The starting design is a 78-residue minibinder that the model cannot place on its target with any confidence. That target is a polyketide cyclase/dehydrase from Hyphomicrobiales, or possibly one domain of it. All the structures and outcomes here are computed, not measured.

Target sequence: MQIHASRMLVASPAKVFRLVSNAVDWPLILRSVQSAELVTKGAVGVGSRLRERRLLLGADAIIESEVIEFTRPHRLRLFVASSDRTFDRDFMIDALDTGGSRLTLVIRPGSRASTGRVLLDISLPILQVRLSDELELDIADFAAALRG

Starting binder: MEYIKVSKKDNELIVPRGTSEEISDDSPVVVIELKKDEDGEPVTSEVEKTYKMLIEGKLQKGYEIVKEEENSTILRKV

This is the structural model for those sequences.
């Protein structure tokens, strides 16, 4: 079970990946993100951790994420833990014949266990409505940043 | 004028958008992929429930229904 949104972009895969993987800039790009910081030292890669304050499921939330896949320019995957839930966020970038990209954002049940938390159950209709709206905001904001 | 189409197909809900009622499903913006049963088949009751809730959510956000079909509904933002 998953929810995803996609958008075709003129920007190259490398440019798209650079934008989406630079999480400290998300508050400047994404209307739903109030703050984001990298809590690990060094260059972003597998094992990097970040803390983000954002709209999640209709509420202001603080979430902690770990990069579990980092494959330039095609894939960034985060394992996300909030106060009571876990899920994965995927950023998938496919090259188009035009030289542009298809950016796909995915939310799916978490790939790792977390003590005291449950997997995000996106089978509930109200959660699906909220997640789909929030995902549409994120992808629209990334697309706008890549046009301008 | 913004139009969206909420479609159900197998175990998926597909929500493309466009600038006219004639919205192609070729490049959907949002897809919700629901779980299948143990035989790999769609769980029809969950698909129907989610389909209704998605449409009701859009109505609450100021969309209005323009066209209804067996497996899809087209809405417009007013």
């Amino acid at each position: 079970m998953q929810i995803h949104a996609s958008r075709m972009l003129v920007a190259s895969p490398a440019k798209v990946f650079r934008l989406v993987s630079n999480a400290v800039d998300w508050p400047l790009i994404l209307r739903s993100v109030q703050s984001a910081e990298l809590v690990t030292k060094g260059a972003v890669g597998v094992g990097s951790r970040l803390r983000e304050r954002r709209l999640l499921l209709g509420a202001d939330a603080i979430i902690e994420s770990e990069v579990i896949e980092f494959t330039r320019p095609h894939r960034l995957r985060l394992f996300v833990a909030s106060s009571d839930r876990t899920f994965d966020r995927d950023f998938m970038i496919d090259a188009l014949d035009t030289g542009g990209s298809r950016l796909t954002l995915v939310i799916r049940p978490g790939s790792r266990a977390s003590t005291g938390r449950v997997l995000l159950d996106i089978s509930l209709p109200i959660l699906q409505v909220r997640l789909s709206d929030e995902l549409e905001l994120d992808i629209a904001d990334f697309a706008a940043a890549l046009r301008g | 004028m913004e139009y969206i189409k909420v479609s159900k197909k197998d175990n998926e809900l597909i929500v493309p958008r466009g600038t006219s009622e004639e919205i192609s499903d070729d490049s959907p913006v949002v897809v919700i992929e629901l779980k299948k049963d143990e035989d790999g088949e769609p769980v029809t009751s969950e698909v129907e429930k989610t389909y209704k809730m998605l449409i009701e959510g859009k109505l609450q956000k100021g969309y209005e229904i323009v066209k209804e079909e067996e497996n899809s509904t087209i809405l417009r933002k007013v």

Each step alters the working design, meaning the best one so far, and is judged against it. Swaps carry forward only where stated. Target residues are always labelled as such; all others are the binder's.

## Step 1: G57N

G57 sits in the binder's first helix, with no reliable contacts to describe yet. Swapping it for asparagine is predicted to be very helpful. N57 rests against target V129 and hydrogen bonds to target D133, probably giving the helix a foothold that glycine, lacking a side chain, cannot offer. G57N joins the working design.

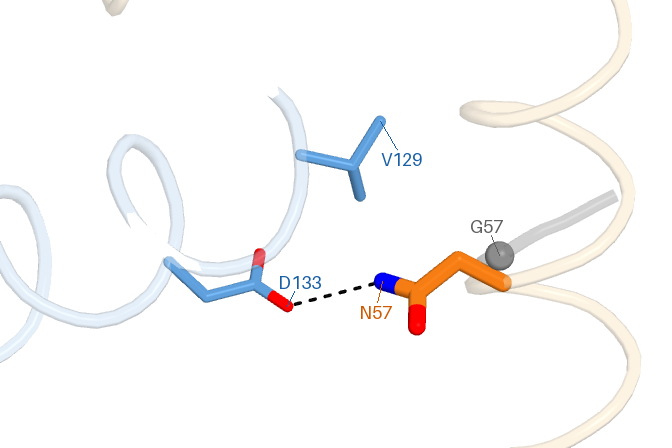
G57N beside target V129 and D133, with the old residue in gray, the new one in orange and target residues in blue. In every panel, a dashed line is a polar contact in that particular model; the discussion ignores those that don't recur across predictions.

## Step 2: R17E

R17, on the second strand, lies against target E136 and forms a salt bridge with it. With glutamate here, the design comes out far behind in the prediction. E17 has no stable target contact, likely because the two acids repel. Other contacts shift too: K58 pairs with target E136, while I32 leaves target S132.

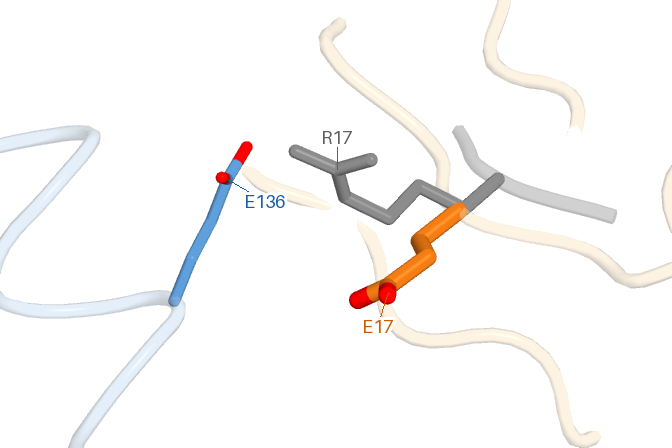
R17E shown with target E136.

## Step 3: V29Y and K49L

V29, on the third strand, shares a backbone hydrogen bond with target S6, and K49 in the helix grazes target P125. Together these swaps are expected to hurt badly. Y29 keeps the bond and packs against target S6, and L49 meets target P125. However, R17 loses its packing with target E136, as does M53 with target V129, which may outweigh the gains.

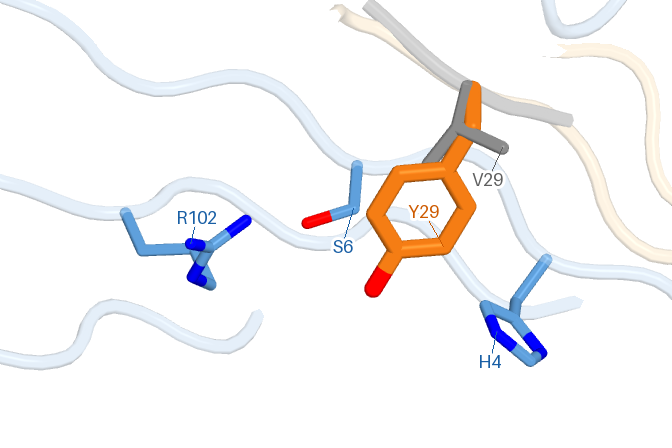
V29Y near target H4, S6 and R102.

## Step 4: V29Q and T50I

V29 bonds to the backbone of target S6, while T50 in the helix hydrogen bonds to target Q128. The variant is inferior by the score. Q29 retains the backbone bond, I50 trades its polar contact for packing against target P125, and M53 slips off target V129. Losing the threonine hydroxyl may matter, though its effect is not isolated.

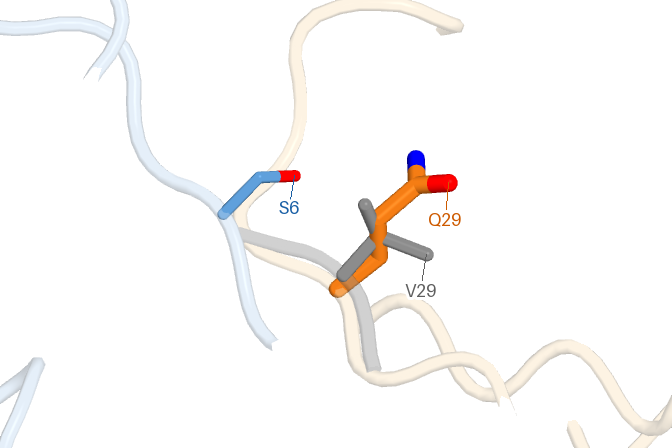
V29Q next to target S6.

## Step 5: V30E

V30, on the third strand, nestles among target A5, S132 and E136. Glutamate makes the design less likely to bind, by the model. E30 gains a hydrogen bond to target S132 and still touches target E136, but its charge sits close to both target D133 and E136. The repulsion probably costs more than the bond returns.

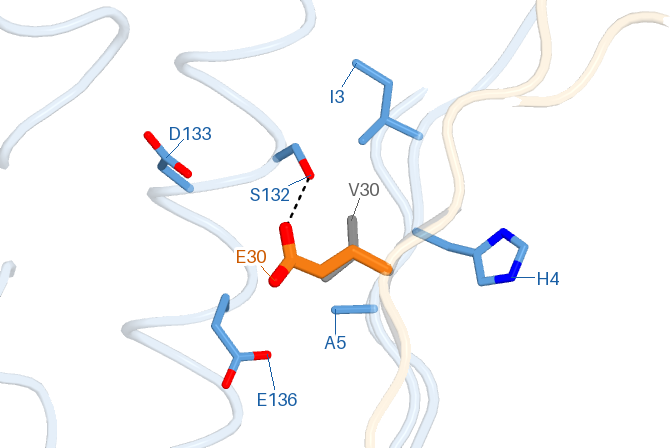
V30E among target A5, S132, D133 and E136.

## Step 6: V31D

V31 pairs its backbone with target H4 and also packs against that residue. Aspartate is predicted to be very harmful, and the binder no longer has a dependable placement. Valine's branched side chain favors an extended strand and aspartate is a poor strand former, so weakened strand pairing is a plausible cause.

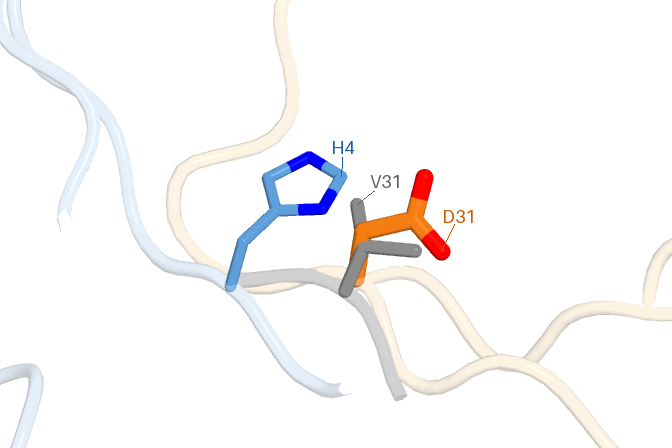
V31D alongside target H4.

## Step 7: D26I and V29W

D26, in the loop before the third strand, leans on target M8, and V29 bonds to target S6. This pair comes out behind in the prediction. W29 keeps the backbone bond and reaches target R7, but I26 has no lasting contact. Packing is also lost between R17 and target E136, P28 and target R7, and V30 and target A5, suggesting that the new contact comes at the expense of existing ones.

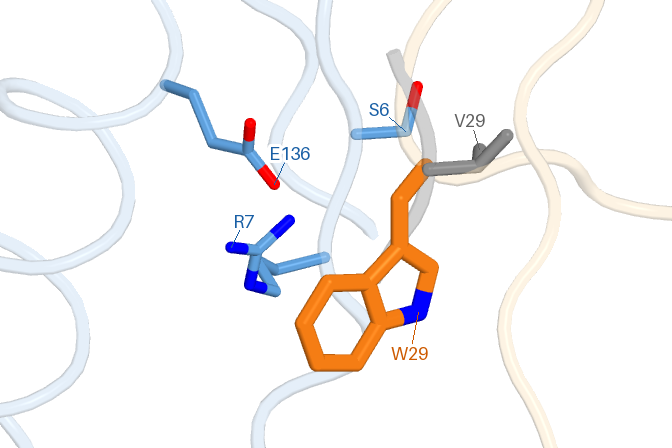
V29W with target S6, R7 and E136.

## Step 8: R17K and T50Y

R17 supplies the salt bridge to target E136, and T50 the hydrogen bond to target Q128. By the model, the double swap is much less likely to bind, and its position is uncertain. Lysine preserves the charge but not arginine's reach or geometry, and tyrosine is far bulkier than threonine. Either could be responsible.

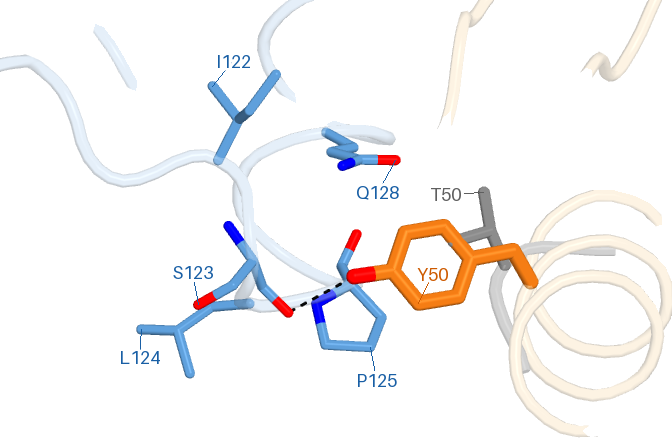
T50Y near target S123, P125 and Q128.

## Step 9: P28Y and K58R

Loop residue P28 rests on target R7, while K58 in the helix forms a salt bridge with target D133. The result is far inferior by the score. Y28 hydrogen bonds to the backbone of target E136 and packs against target E136 and I139, and R58 bridges to target D133 and E136. Meanwhile D26 loses target M8, I32 loses target S132 and K35 loses its salt bridge to target D121. The new contacts may pull the binder out of a better fit.

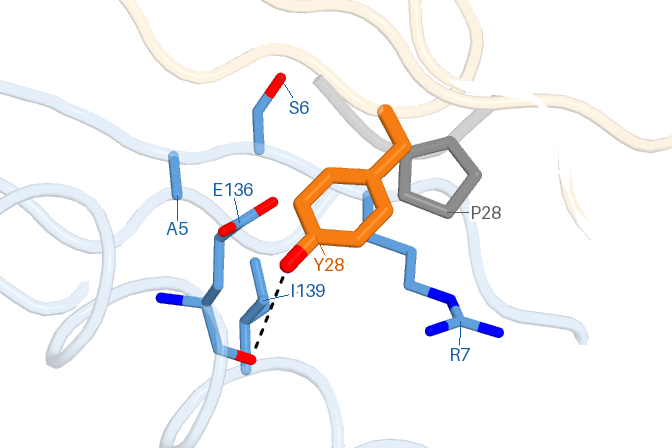
P28Y with target R7, E136 and I139.

## Step 10: V29Y and I32Y

Both positions are on the third strand, where V29 bonds to target S6 and I32 packs against target I3 and S132. Two tyrosines here are expected to hurt a great deal. No trustworthy arrangement emerges. Since I32 sits between a target strand and a target helix, an aromatic ring may be too large for that space.

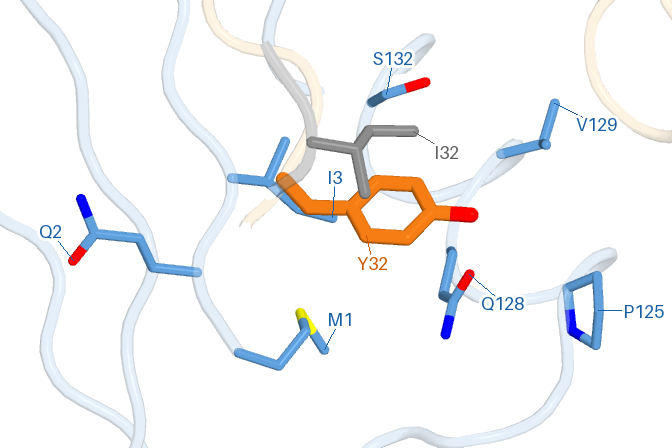
I32Y overlaid on the working design's pose, near target I3, Q128 and S132.

## Step 11: V29Y and K58Q

V29 offers only its backbone bond to target S6, and K58 pairs with target D133. This combination comes out ahead in the prediction. Y29 keeps the bond and adds packing against target S6, while Q58 makes no steady contact, so that salt bridge appears dispensable. The extra packing may help, but V29Y also appears in two much poorer variants, and neither swap is tested alone. Both enter the working design, alongside G57N.

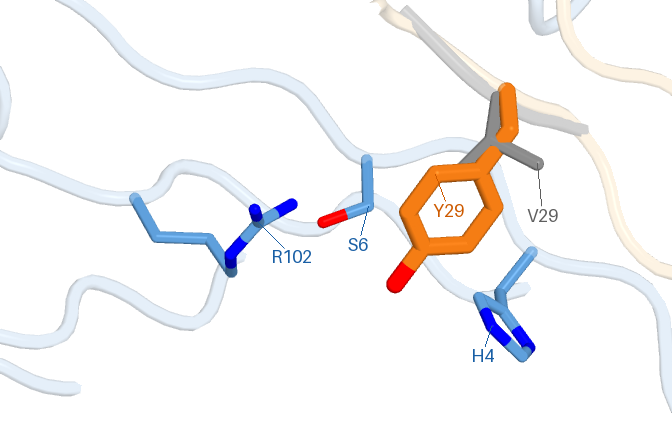
V29Y beside target H4, S6 and R102.

## Step 12: E33Q and K49F

E33, on the third strand, packs against target Q2 and pairs with its backbone; K49 only brushes target P125. These swaps are predicted to be very harmful. The model cannot settle on a placement, so contacts do not reveal whether the lost charges or the bulky ring are at fault.

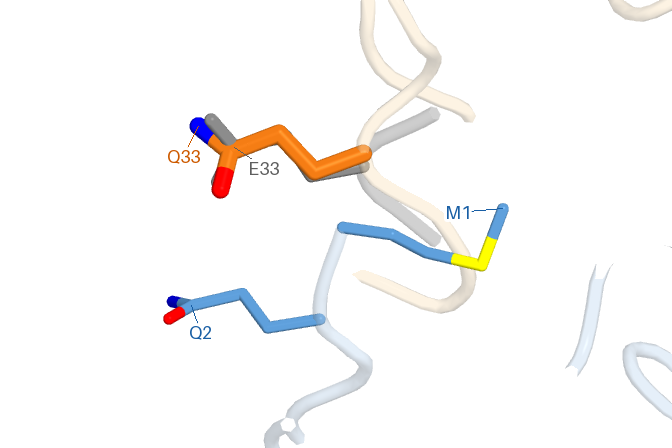
E33Q laid onto the working design's pose, with target M1 and Q2.

## Step 13: I32N and L54V

I32 now touches target I3, Q128 and S132, and L54 in the helix lies against target V129. The variant falls far behind in the prediction, with no reliable docking. Asparagine makes one site polar and valine shortens the other, so both plausibly weaken hydrophobic packing.

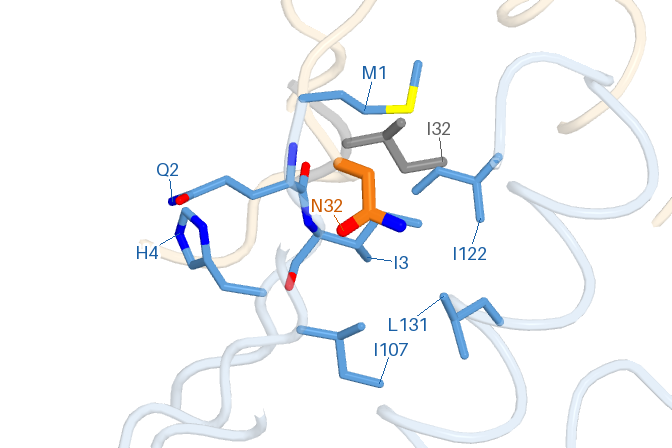
I32N superimposed on the working design's pose, near target Q2, I3 and H4.

## Step 14: Y29V and V30E

Y29 bonds to and packs against target S6, while V30 contacts target A5, S132 and E136. Binding becomes much less likely, by the model, and the binder's position is unresolved. Glutamate at position 30 is already unfavorable alone, probably through repulsion, and removing the tyrosine's packing may compound that.

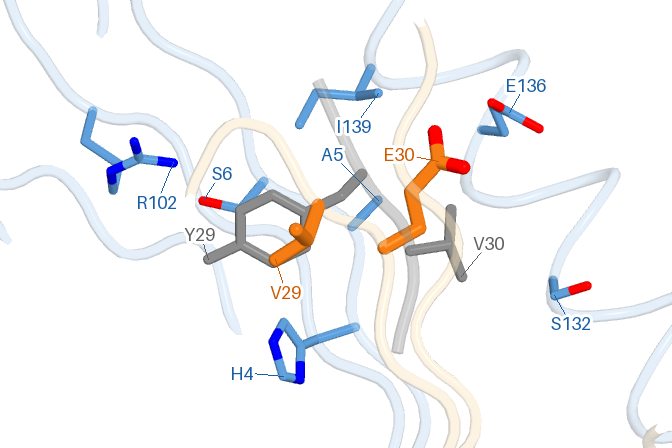
Y29V and V30E overlaid on the working design's pose, with target A5, S6, S132 and E136.

## Step 15: E33Q and N57G

E33 pairs with target Q2, and N57 engages target V129 and D133. Changing both is expected to hurt severely. As at the start, the model finds no convincing placement. The return to glycine could explain this, given step 1, although E33Q may contribute.

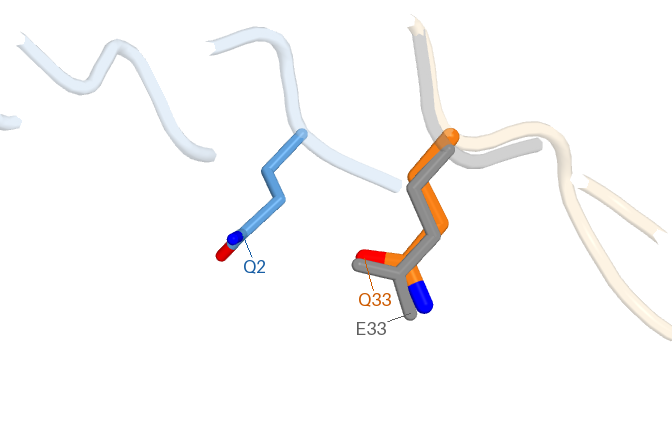
E33Q laid onto the working design's pose, beside target Q2.

## Step 16: I32Q and K35M

I32 sits among target I3, Q128 and S132, and K35, in the following loop, touches target M1. By the score, this pair is greatly inferior. There is no dependable structure to inspect, but a polar amide is likely a poor substitute for isoleucine's branched hydrocarbon.

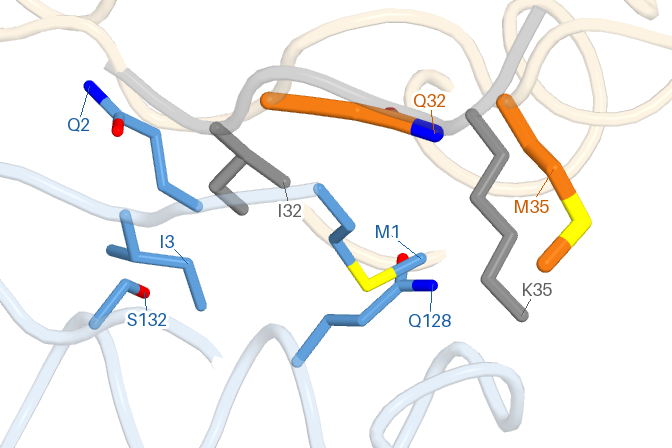
I32Q and K35M superimposed on the working design's pose, with target M1, I3, Q128 and S132.

## Step 17: Y29T and I32Q

Y29 lies against target S6, while I32 spans target I3, Q128 and S132. The prediction puts this variant far behind. T29 keeps only the backbone bond, and Q32 touches target I3 but neither helix residue. This suggests that isoleucine is useful for gripping the target's strand and helix at once, though the lost tyrosine packing may also count.

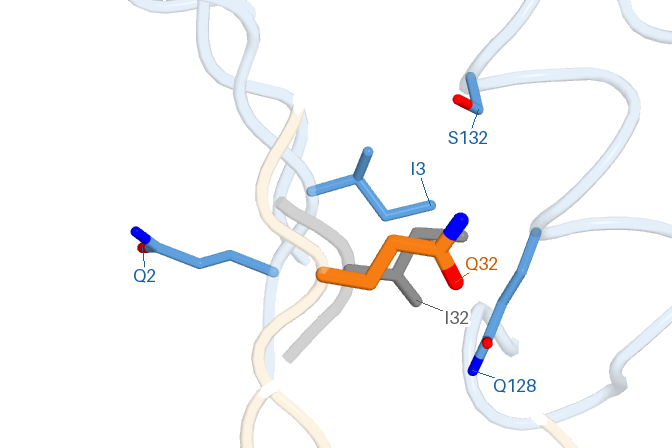
I32Q among target Q2, I3, Q128 and S132.

## Step 18: V31L and E33R

V31 and E33 make backbone bonds and packing contacts with target H4 and Q2, respectively. The swaps are predicted to be harmful. Both backbone bonds survive, L31 still packs against target H4, and R33 exchanges packing for another hydrogen bond to target Q2. Y29 even gains contacts with target H4, so the contacts do not explain the decline.

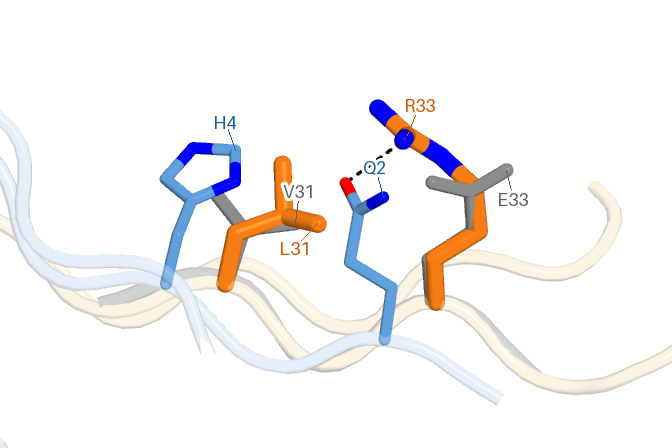
V31L and E33R with target Q2 and H4.

## What the predictions favor

The best design is the one from step 11, carrying V29Y, G57N and K58Q. It is far superior to the start by the score, and its interface is modelled with confidence.

Final binder: MEYIKVSKKDNELIVPRGTSEEISDDSPYVVIELKKDEDGEPVTSEVEKTYKMLIENQLQKGYEIVKEEENSTILRKV

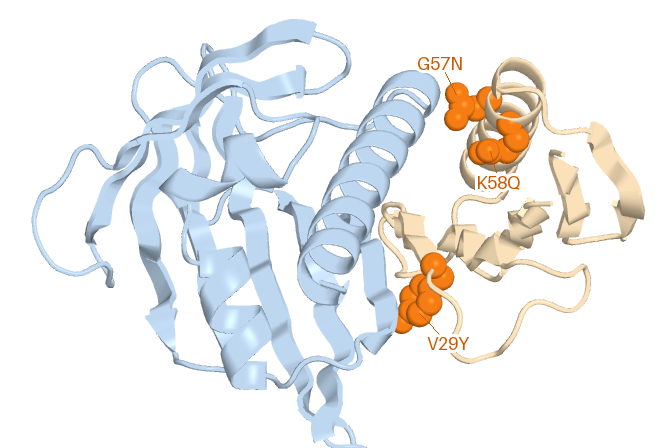
The final complex, with the target in pale blue, the binder in pale orange and the side chains changed from the start as orange spheres.

The predictions favor a binder strand that pairs with the target's first strand, through backbone bonds from positions 29, 31 and 33 to target S6, H4 and Q2. Branched hydrophobic side chains suit its middle: V31 packs against target H4, while V30 and I32 reach both the target's strand and its helix. Tyrosine at 29 is favored in combination with Q58, and no variant replacing E33 does better.

The binder's helix covers target V129 with hydrophobic M53 and L54 and with N57, the one swap shown to help the prediction by itself. A hydroxyl at T50 bonds to target Q128. The acidic patch is met by donors and positive charges, with N57 and K61 at target D133 and R17 at target E136.

The predictions argue against acids at 17, 30 or 31 and, on the evidence of paired swaps, against polar or bulky aromatic residues at 32. They also caution against adding contacts when existing packing is lost in exchange.